# Nanobody interface with a DUF4258 domain-containing protein

Target, the DUF4258 domain-containing protein from Acidiferrobacter sp. SPIII_3: MDCSEVKFSGHAVQRMFERDIPKAAIMAIINNGEIIQHYPSGVSVLILGFAGNRPLHVVVARLPEGGTCLVVTTYVPDPQIWSDDYRSRRTP

Starting nanobody (both chains are numbered sequentially): QVQLVESGGGLVQAGGSLRLSCVVSGSIPDINLFGWYRQAPGKQRELVAAIVDERFKGYVDSVKGRFTISKDNAKKTVYLQMNSLKPEDTADYFCNLEQFGEEPEDVWGQGTQVTVSS

Computed backbone of the complex, before any changes:
């Protein structure tokens, strides 16, 4: 994903702290990860990447001004919710 | 459960101002993005402005310097202040809330019409 500037929401910073996710890992996932979902508004995407063996989901909004990307939240995909490859929600 | 209701549209002469309001009913989730979108007849709906937290705002180039997005958490309301209006701003304006995480949601209002006459 091509971002001229990356900013972090307060919620994203809190999740990174709680989950021991370094900023460098999030930046690597933004640059090299796989976009697995475009949210319906067209502004936000879900990116899959890995920190070592740990899968991470990163929600990024591309704000309209100048390629600025905002990290909205991040989390470790819950295996009860997500498929074994972390790309799809399990059907109830 | 969450609903959005827009208001403040109307007919205005070019150069005029309007303030749109988007009132949120229900619980506002912690992880969200609000956006104002517009759709002119025969065109695709397009993003105009977005806000995450009170500090992180973005605008499309065509409205920069003229439009301001803001939110009042106490009133559960998101605003779009539109100044220096042009006929090309004529559209139906929609408020959108995107929720993320385990229970993602995408909520739209019914829209409010803005007509800018020359």
């Amino acid at each position: 994903m091509d971002c001229s500037e990356v900013k972090f929401s307060g919620h994203a910073v809190q999740r990174m702290f709680e989950r021991d996710i370094p900023k460098a890992a999030i930046m690597a996932i933004i640059n090299n990860g796989e976009i697995i979902q475009h949210y319906p508004s067209g502004v936000s995407v879900l990116i899959l990447g890995f920190a070592g063996n740990r899968p991470l989901h990163v929600v990024v909004a591309r704000l309209p001004e100048g390629g600025t990307c905002l990290v909205v939240t991040t989390y470790v995909p819950d295996p009860q919710i997500w498929s074994d490859d972390y790309r799809s929600r399990r059907t109830p | 459960q969450v609903q959005l209701v827009e208001s403040g549209g109307g007919l205005v002469q070019a150069g005029g101002s309007l303030r749109l309001s988007c009132v949120v009913s229900g619980s506002i989730p912690d992880i969200n993005l609000f956006g104002w979108y517009r759709q002119a007849p025969g065109k695709q709906r397009e993003l105009v402005a977005a806000i995450v937290d009170e500090r992180f705002k973005g605008y499309v180039d065509s409205v920069k310097g003229r439009f301001t997005i803001s939110k009042d958490n106490a009133k559960k309301t998101v605003y779009l202040q539109m100044n220096s209006l042009k006929p090309e701003d004529t559209a139906d304006y929609f408020c959108n809330l995107e929720q993320f995480g385990e229970e993602p949601e995408d909520v739209w209002g019914q829209g409010t019409q803005v007509t800018v006459s020359s």

All structures and outcomes here are model predictions, and none has been tested experimentally.

## CDR1 and the central CDR3 contacts

Once I31M is made, the binder is predicted to grip the target about as tightly as the parent, the starting design, does. Methionine rests against target H11 and T73 just as isoleucine does, so the longer CDR1 side chain seems to add little.

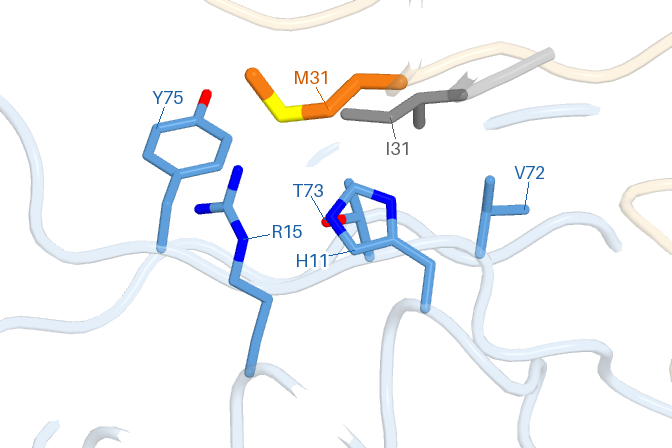
I31M beside target H11 and T73, with the old side chain gray, the new one orange and target residues blue. Throughout, dashed lines are the polar contacts of just the one model drawn; some don't hold up in repeat predictions, and the text doesn't count them.

L33I/D53Y/F100L leaves predicted binding about the same. I33 keeps the contact with target V43, and Y53 in CDR2 reaches target S9 and H11. In CDR3, L100 keeps target Y39 and V59 but loses S44 and V72. Gains and losses may cancel.

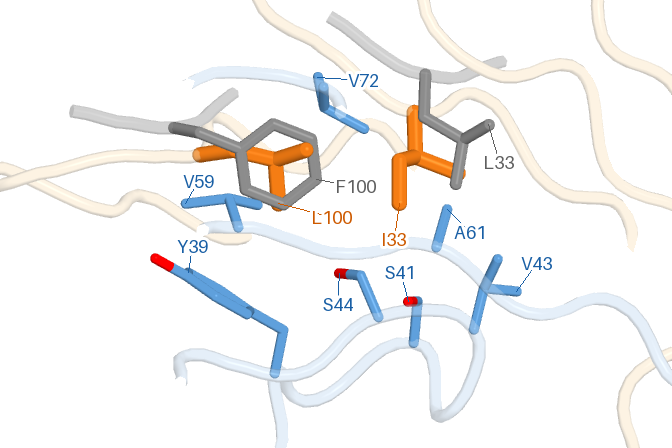
F100L and L33I near target Y39, V43, V59 and V72.

Once G58M/E98Y/G101F is introduced, the modelled interaction weakens. The mutant cannot be placed reliably on the target, so its contacts are unknown. In the parent, binder E98 hydrogen-bonds to target S41 and S44, and the G101 backbone to target R89. Bulky rings could disrupt either, but no single change can be blamed.

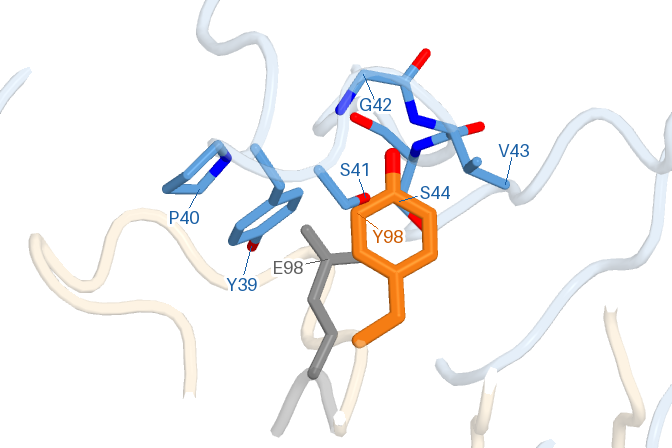
E98Y laid onto the parent's pose, near target Y39, S41 and S44.

With F100Y, the binder is expected to hold the target more tightly than the parent does. The ring still lies against target Y39, S44, V59 and V72, and the added hydroxyl hydrogen-bonds to S44. Tyrosine appears to suit a hydrophobic patch with a polar edge. This mutant becomes the parent.

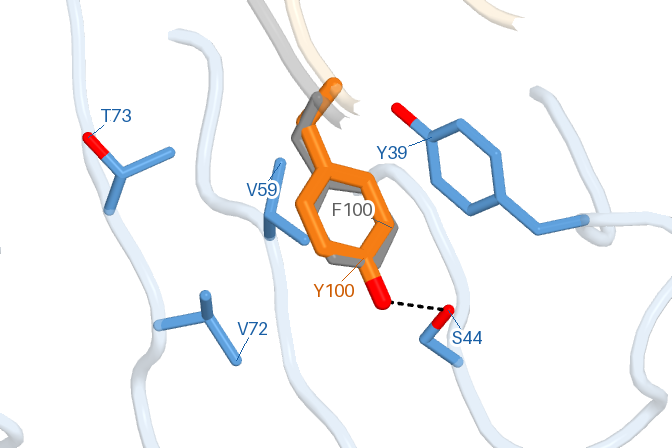
F100Y among target Y39, S44, V59 and V72.

## CDR2 and target residues 7 to 11

D53S makes no real difference to computed binding. In the current parent, binder D53 hydrogen-bonds to the target G10 backbone, whereas serine finds no lasting partner. That bond may be dispensable, or offset by a new one from framework Y37 to the target S41 backbone.

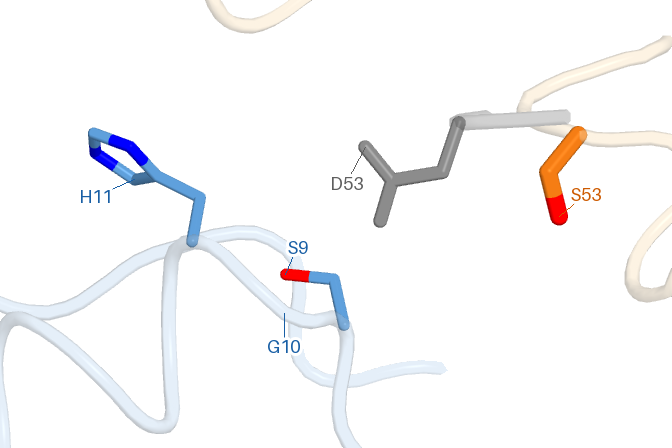
D53S beside target S9, G10 and H11.

Once F56Y is introduced, the predicted interaction is essentially unaltered. Tyrosine stays against target K7 and L70, but trades packing with F8 and S9 for a hydrogen bond to the F8 backbone, apparently an even exchange.

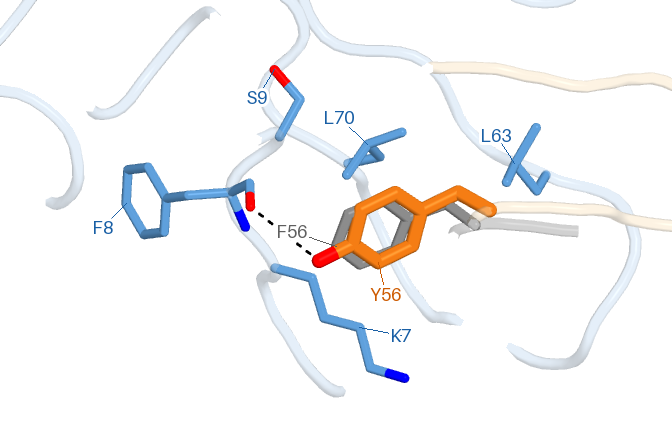
F56Y near target K7, F8, S9 and L70.

After D53R/F56S/D106T, the modelled grip is about as tight as the parent's. R53 leans on target H11 instead of bonding to G10, S56 retains only target L70, and T106 still meets target P40. A ring at binder position 56 seems inessential in this combination.

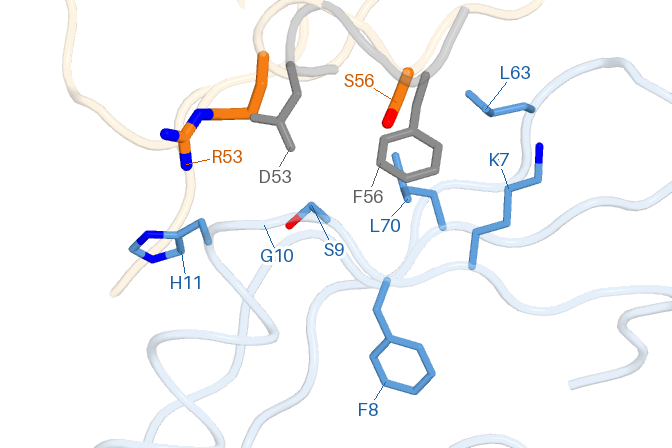
F56S and D53R near target K7, G10, H11 and L70.

## The tip of CDR3

Y100I is predicted to make the nanobody bind worse. Isoleucine reaches only target V59, giving up Y39, V72 and the hydrogen bond to S44. The short, branched side chain probably cannot span the patch that tyrosine covers.

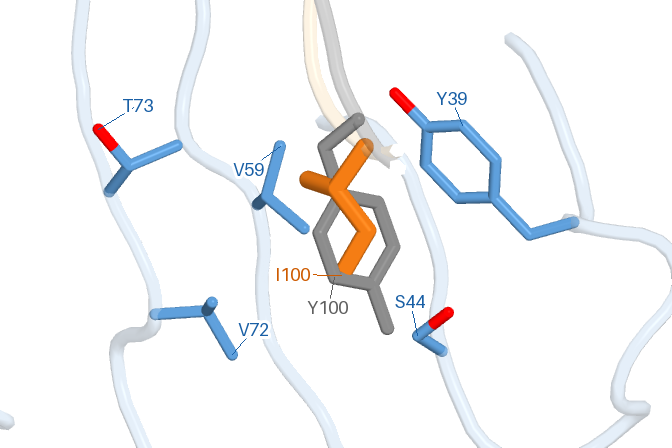
Y100I among target Y39, S44, V59 and V72.

Once E102Q is introduced, the computed interaction strengthens greatly. Binder E102 sits close to the like charge of target D78. Neutral glutamine settles against target Y75, P77, D78 and I81, and hydrogen-bonds to W82 and the backbones of V76 and D78. The binder G101 backbone also switches from target R89 to Y75. Removing the repulsion while adding a hydrogen-bond donor probably lets the loop seat more closely. This mutant becomes the parent.

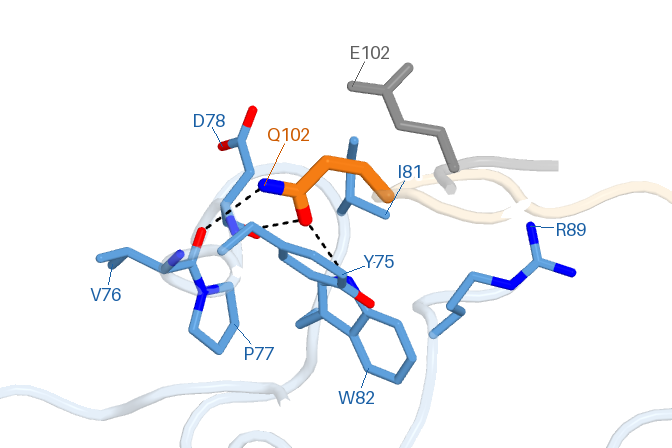
E102Q near target Y75, V76, D78, I81 and W82.

## CDR2 alongside the CDR3 loop

When F56Y is made in this parent, the binder is expected to grip about as tightly as before. Tyrosine keeps target K7 and L70, loses S9, and this time forms no steady hydrogen bond.

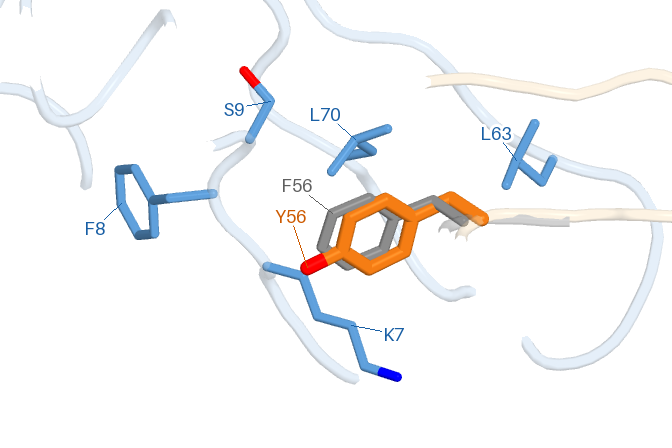
F56Y beside target K7, S9 and L70.

D53Y/R55Q/F56L makes predicted binding far worse. Y53 exchanges the bond to target G10 for packing against S9 and V72, Q55 only grazes the target, and L56 shifts from target K7 and S9 toward L63. In CDR3, Q102 loses target P77, and its backbone bonds to target R89, as that of E102 did. Earlier mutants tolerate changes at 53 and 56, so the cause is unclear.

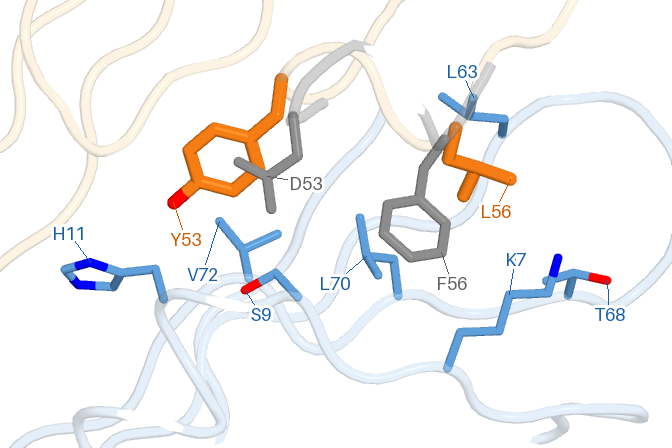
F56L and D53Y near target S9, L63, L70 and V72.

Once G101A is introduced, the modelled interaction weakens sharply. The backbone hydrogen bond to target Y75 disappears, and binder Q102 again bonds to target R89. Glycine allows backbone angles that alanine resists, so even a methyl group may distort this turn.

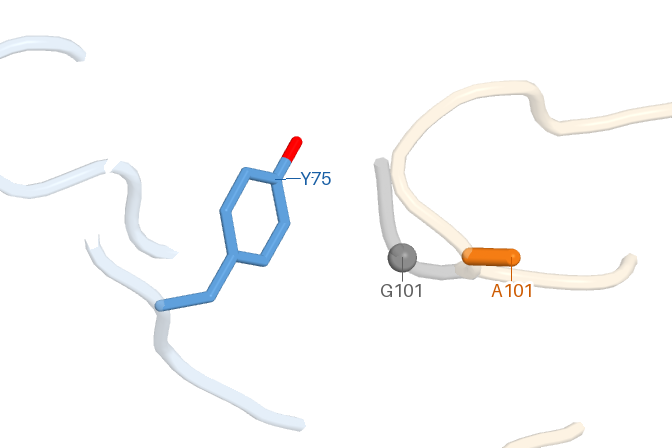
G101A beside target Y75.

With K57S/Y100M/Q102Y, the predicted grip is far looser than the parent's. Binder position 57 stays peripheral, but M100 loses target Y39 and S44. Y102 keeps only target I81 from the glutamine's network and bonds through its backbone to R89. Both CDR3 changes are plausible causes.

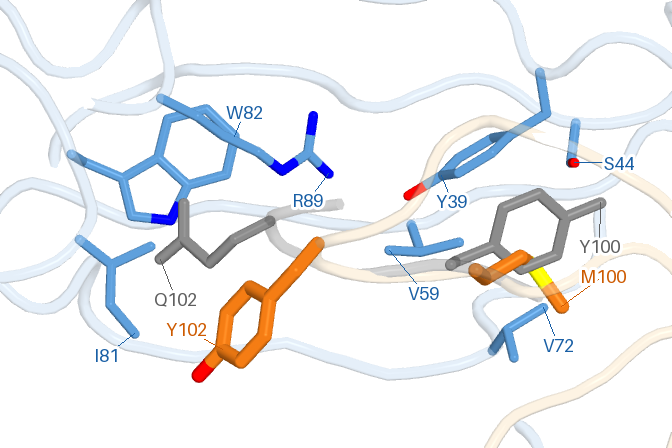
Q102Y and Y100M, with the old binder laid onto the new pose, near target Y39, S44, I81 and W82.

Y100M alone makes computed binding far worse. Methionine touches target Y39, V59 and V72 but loses S44, and the bond from binder Q102 to target R89 returns. A flexible hydrophobic chain seems a poor substitute for a rigid ring bearing a hydroxyl.

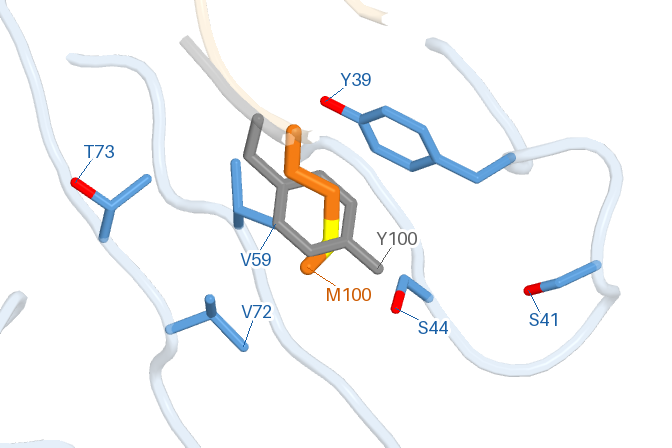
Y100M among target Y39, S44, V59 and V72.

Once P104A is introduced, the interaction is predicted to weaken greatly. Proline lies against target Y39 and R89, while alanine only brushes R89. Binder G101 loses target Y75, and both G101 and Q102 bond to target R89. Proline probably braces the loop as well as supplying contact.

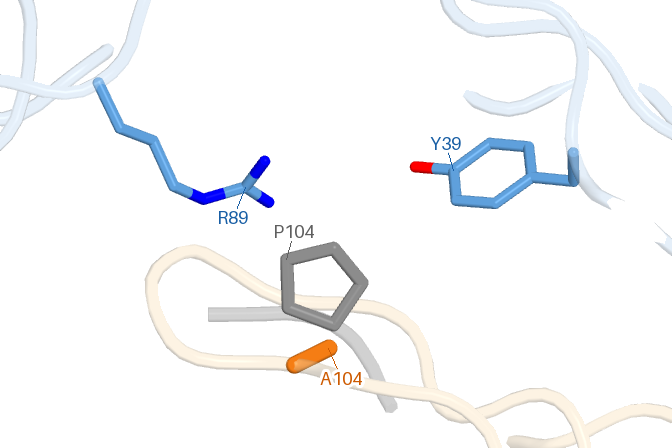
P104A near target Y39 and R89.

After E103G, the binder is expected to hold the target far more loosely. Glycine gains a backbone bond to target Y75 but gives up the contact with I81. Binder E98 loses its bond to the target S41 backbone, Y100 packs less well with target S44, and Q102 bonds to target R89. Extra flexibility here may unsettle the whole loop.

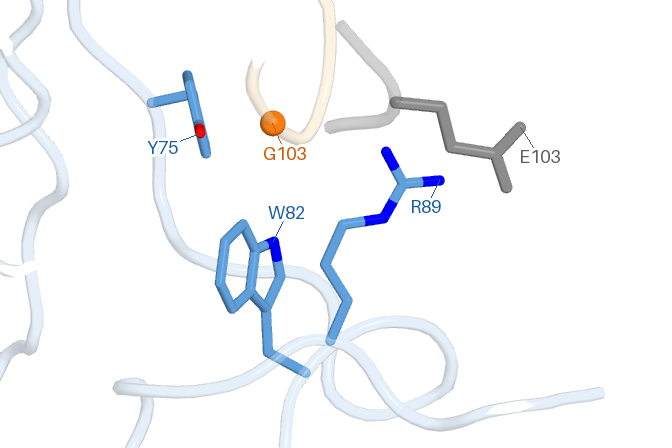
E103G, with the old binder laid onto the new pose, near target Y75, W82 and R89.

## The interface rim and target D78

K57R leaves modelled binding about the same. Both side chains are positive and only skim target L63 and E65, so there is probably little to gain or lose.

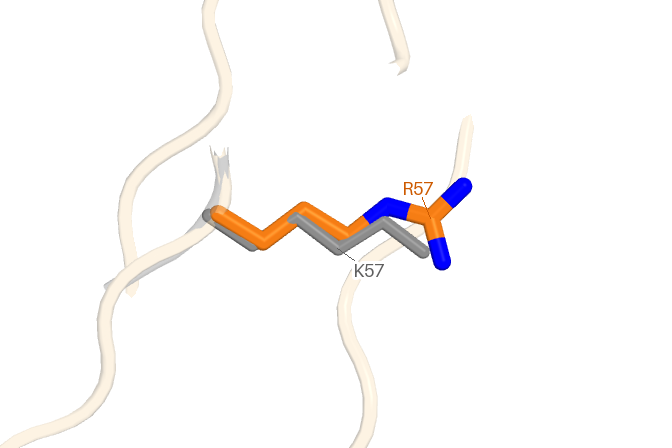
K57R, with no target residue close enough to be drawn.

Once I31A/F56Y/D106N is introduced, the predicted interaction strengthens. A31 keeps target H11 and T73, Y56 hydrogen-bonds to the target F8 backbone, and N106 stays against target P40. Binder D30 now also reaches target H11, perhaps given room by the smaller alanine. F56Y alone is neutral in both earlier mutants and the other changes are never isolated, so the gain belongs to the combination. This mutant becomes the parent.

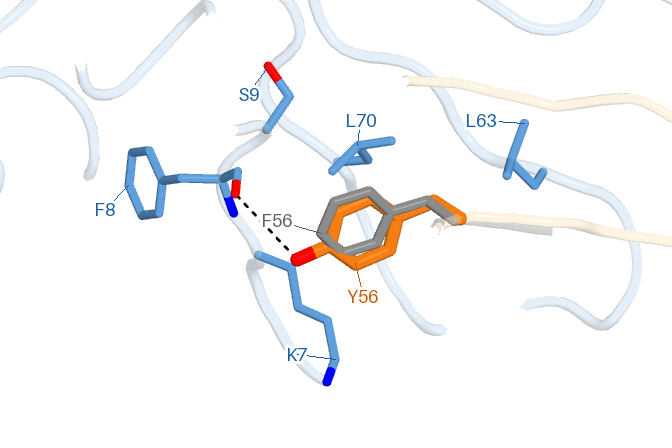
F56Y near target K7, F8 and L70.

With D53F/G58E/Q102E, the computed grip is looser than the parent's. F53 spreads over target S9, H11, L70 and V72 but loses the bond to G10, and E58 scarcely meets target V43. E102 puts a negative charge back beside target D78 and loses P77 and the bond to V76. Given the E102Q result, this reversal is the likeliest cause.

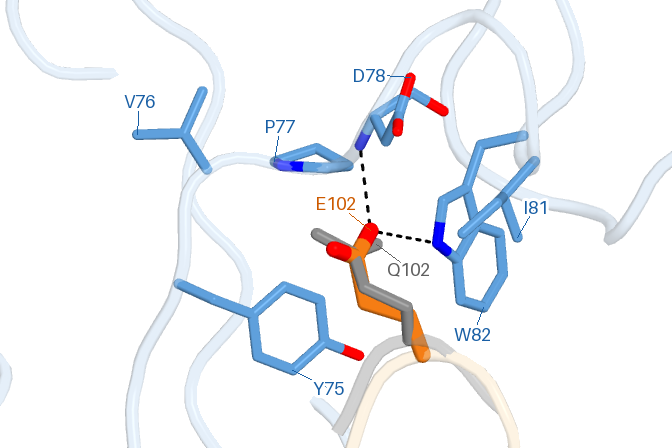
Q102E near target V76, P77, D78 and W82.

## What the target wants

The best design carries I31A/F56Y/F100Y/E102Q/D106N. It has a confidently modelled interface and is predicted to bind far better than the starting nanobody.

Final sequence: QVQLVESGGGLVQAGGSLRLSCVVSGSIPDANLFGWYRQAPGKQRELVAAIVDERYKGYVDSVKGRFTISKDNAKKTVYLQMNSLKPEDTADYFCNLEQYGQEPENVWGQGTQVTVSS

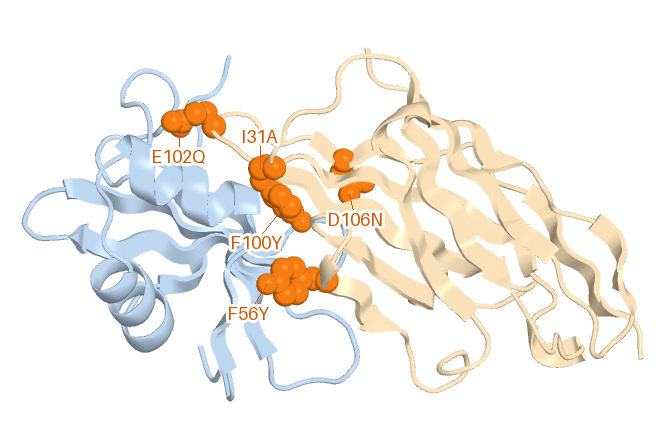
The final complex, with the target pale blue, the binder pale orange and side chains that differ from the start as orange spheres.

The predictions favor an interface carried by CDR3. Binder position 100 does best with tyrosine, which covers target Y39, V59 and V72 and bonds to S44. Position 102 does best with glutamine, a neutral donor and acceptor for target W82 and the V76 and D78 backbones. Binder G101, E103 and P104 are worth keeping, probably because they shape the loop. E98 bonds to target S41 and S44, although it is never changed alone.

Binder positions 31, 53, 56, 57 and 106 look more forgiving. The favored set includes alanine at 31, tyrosine at 56 and asparagine at 106, though only the combination shows a benefit.

The predictions argue against a negative charge beside target D78, isoleucine or methionine at binder position 100, and changes that distort or loosen the CDR3 turn. A backbone bond from binder residue 102 to target R89 recurs in the weaker mutants, and may signal a loop slipping out of its preferred position.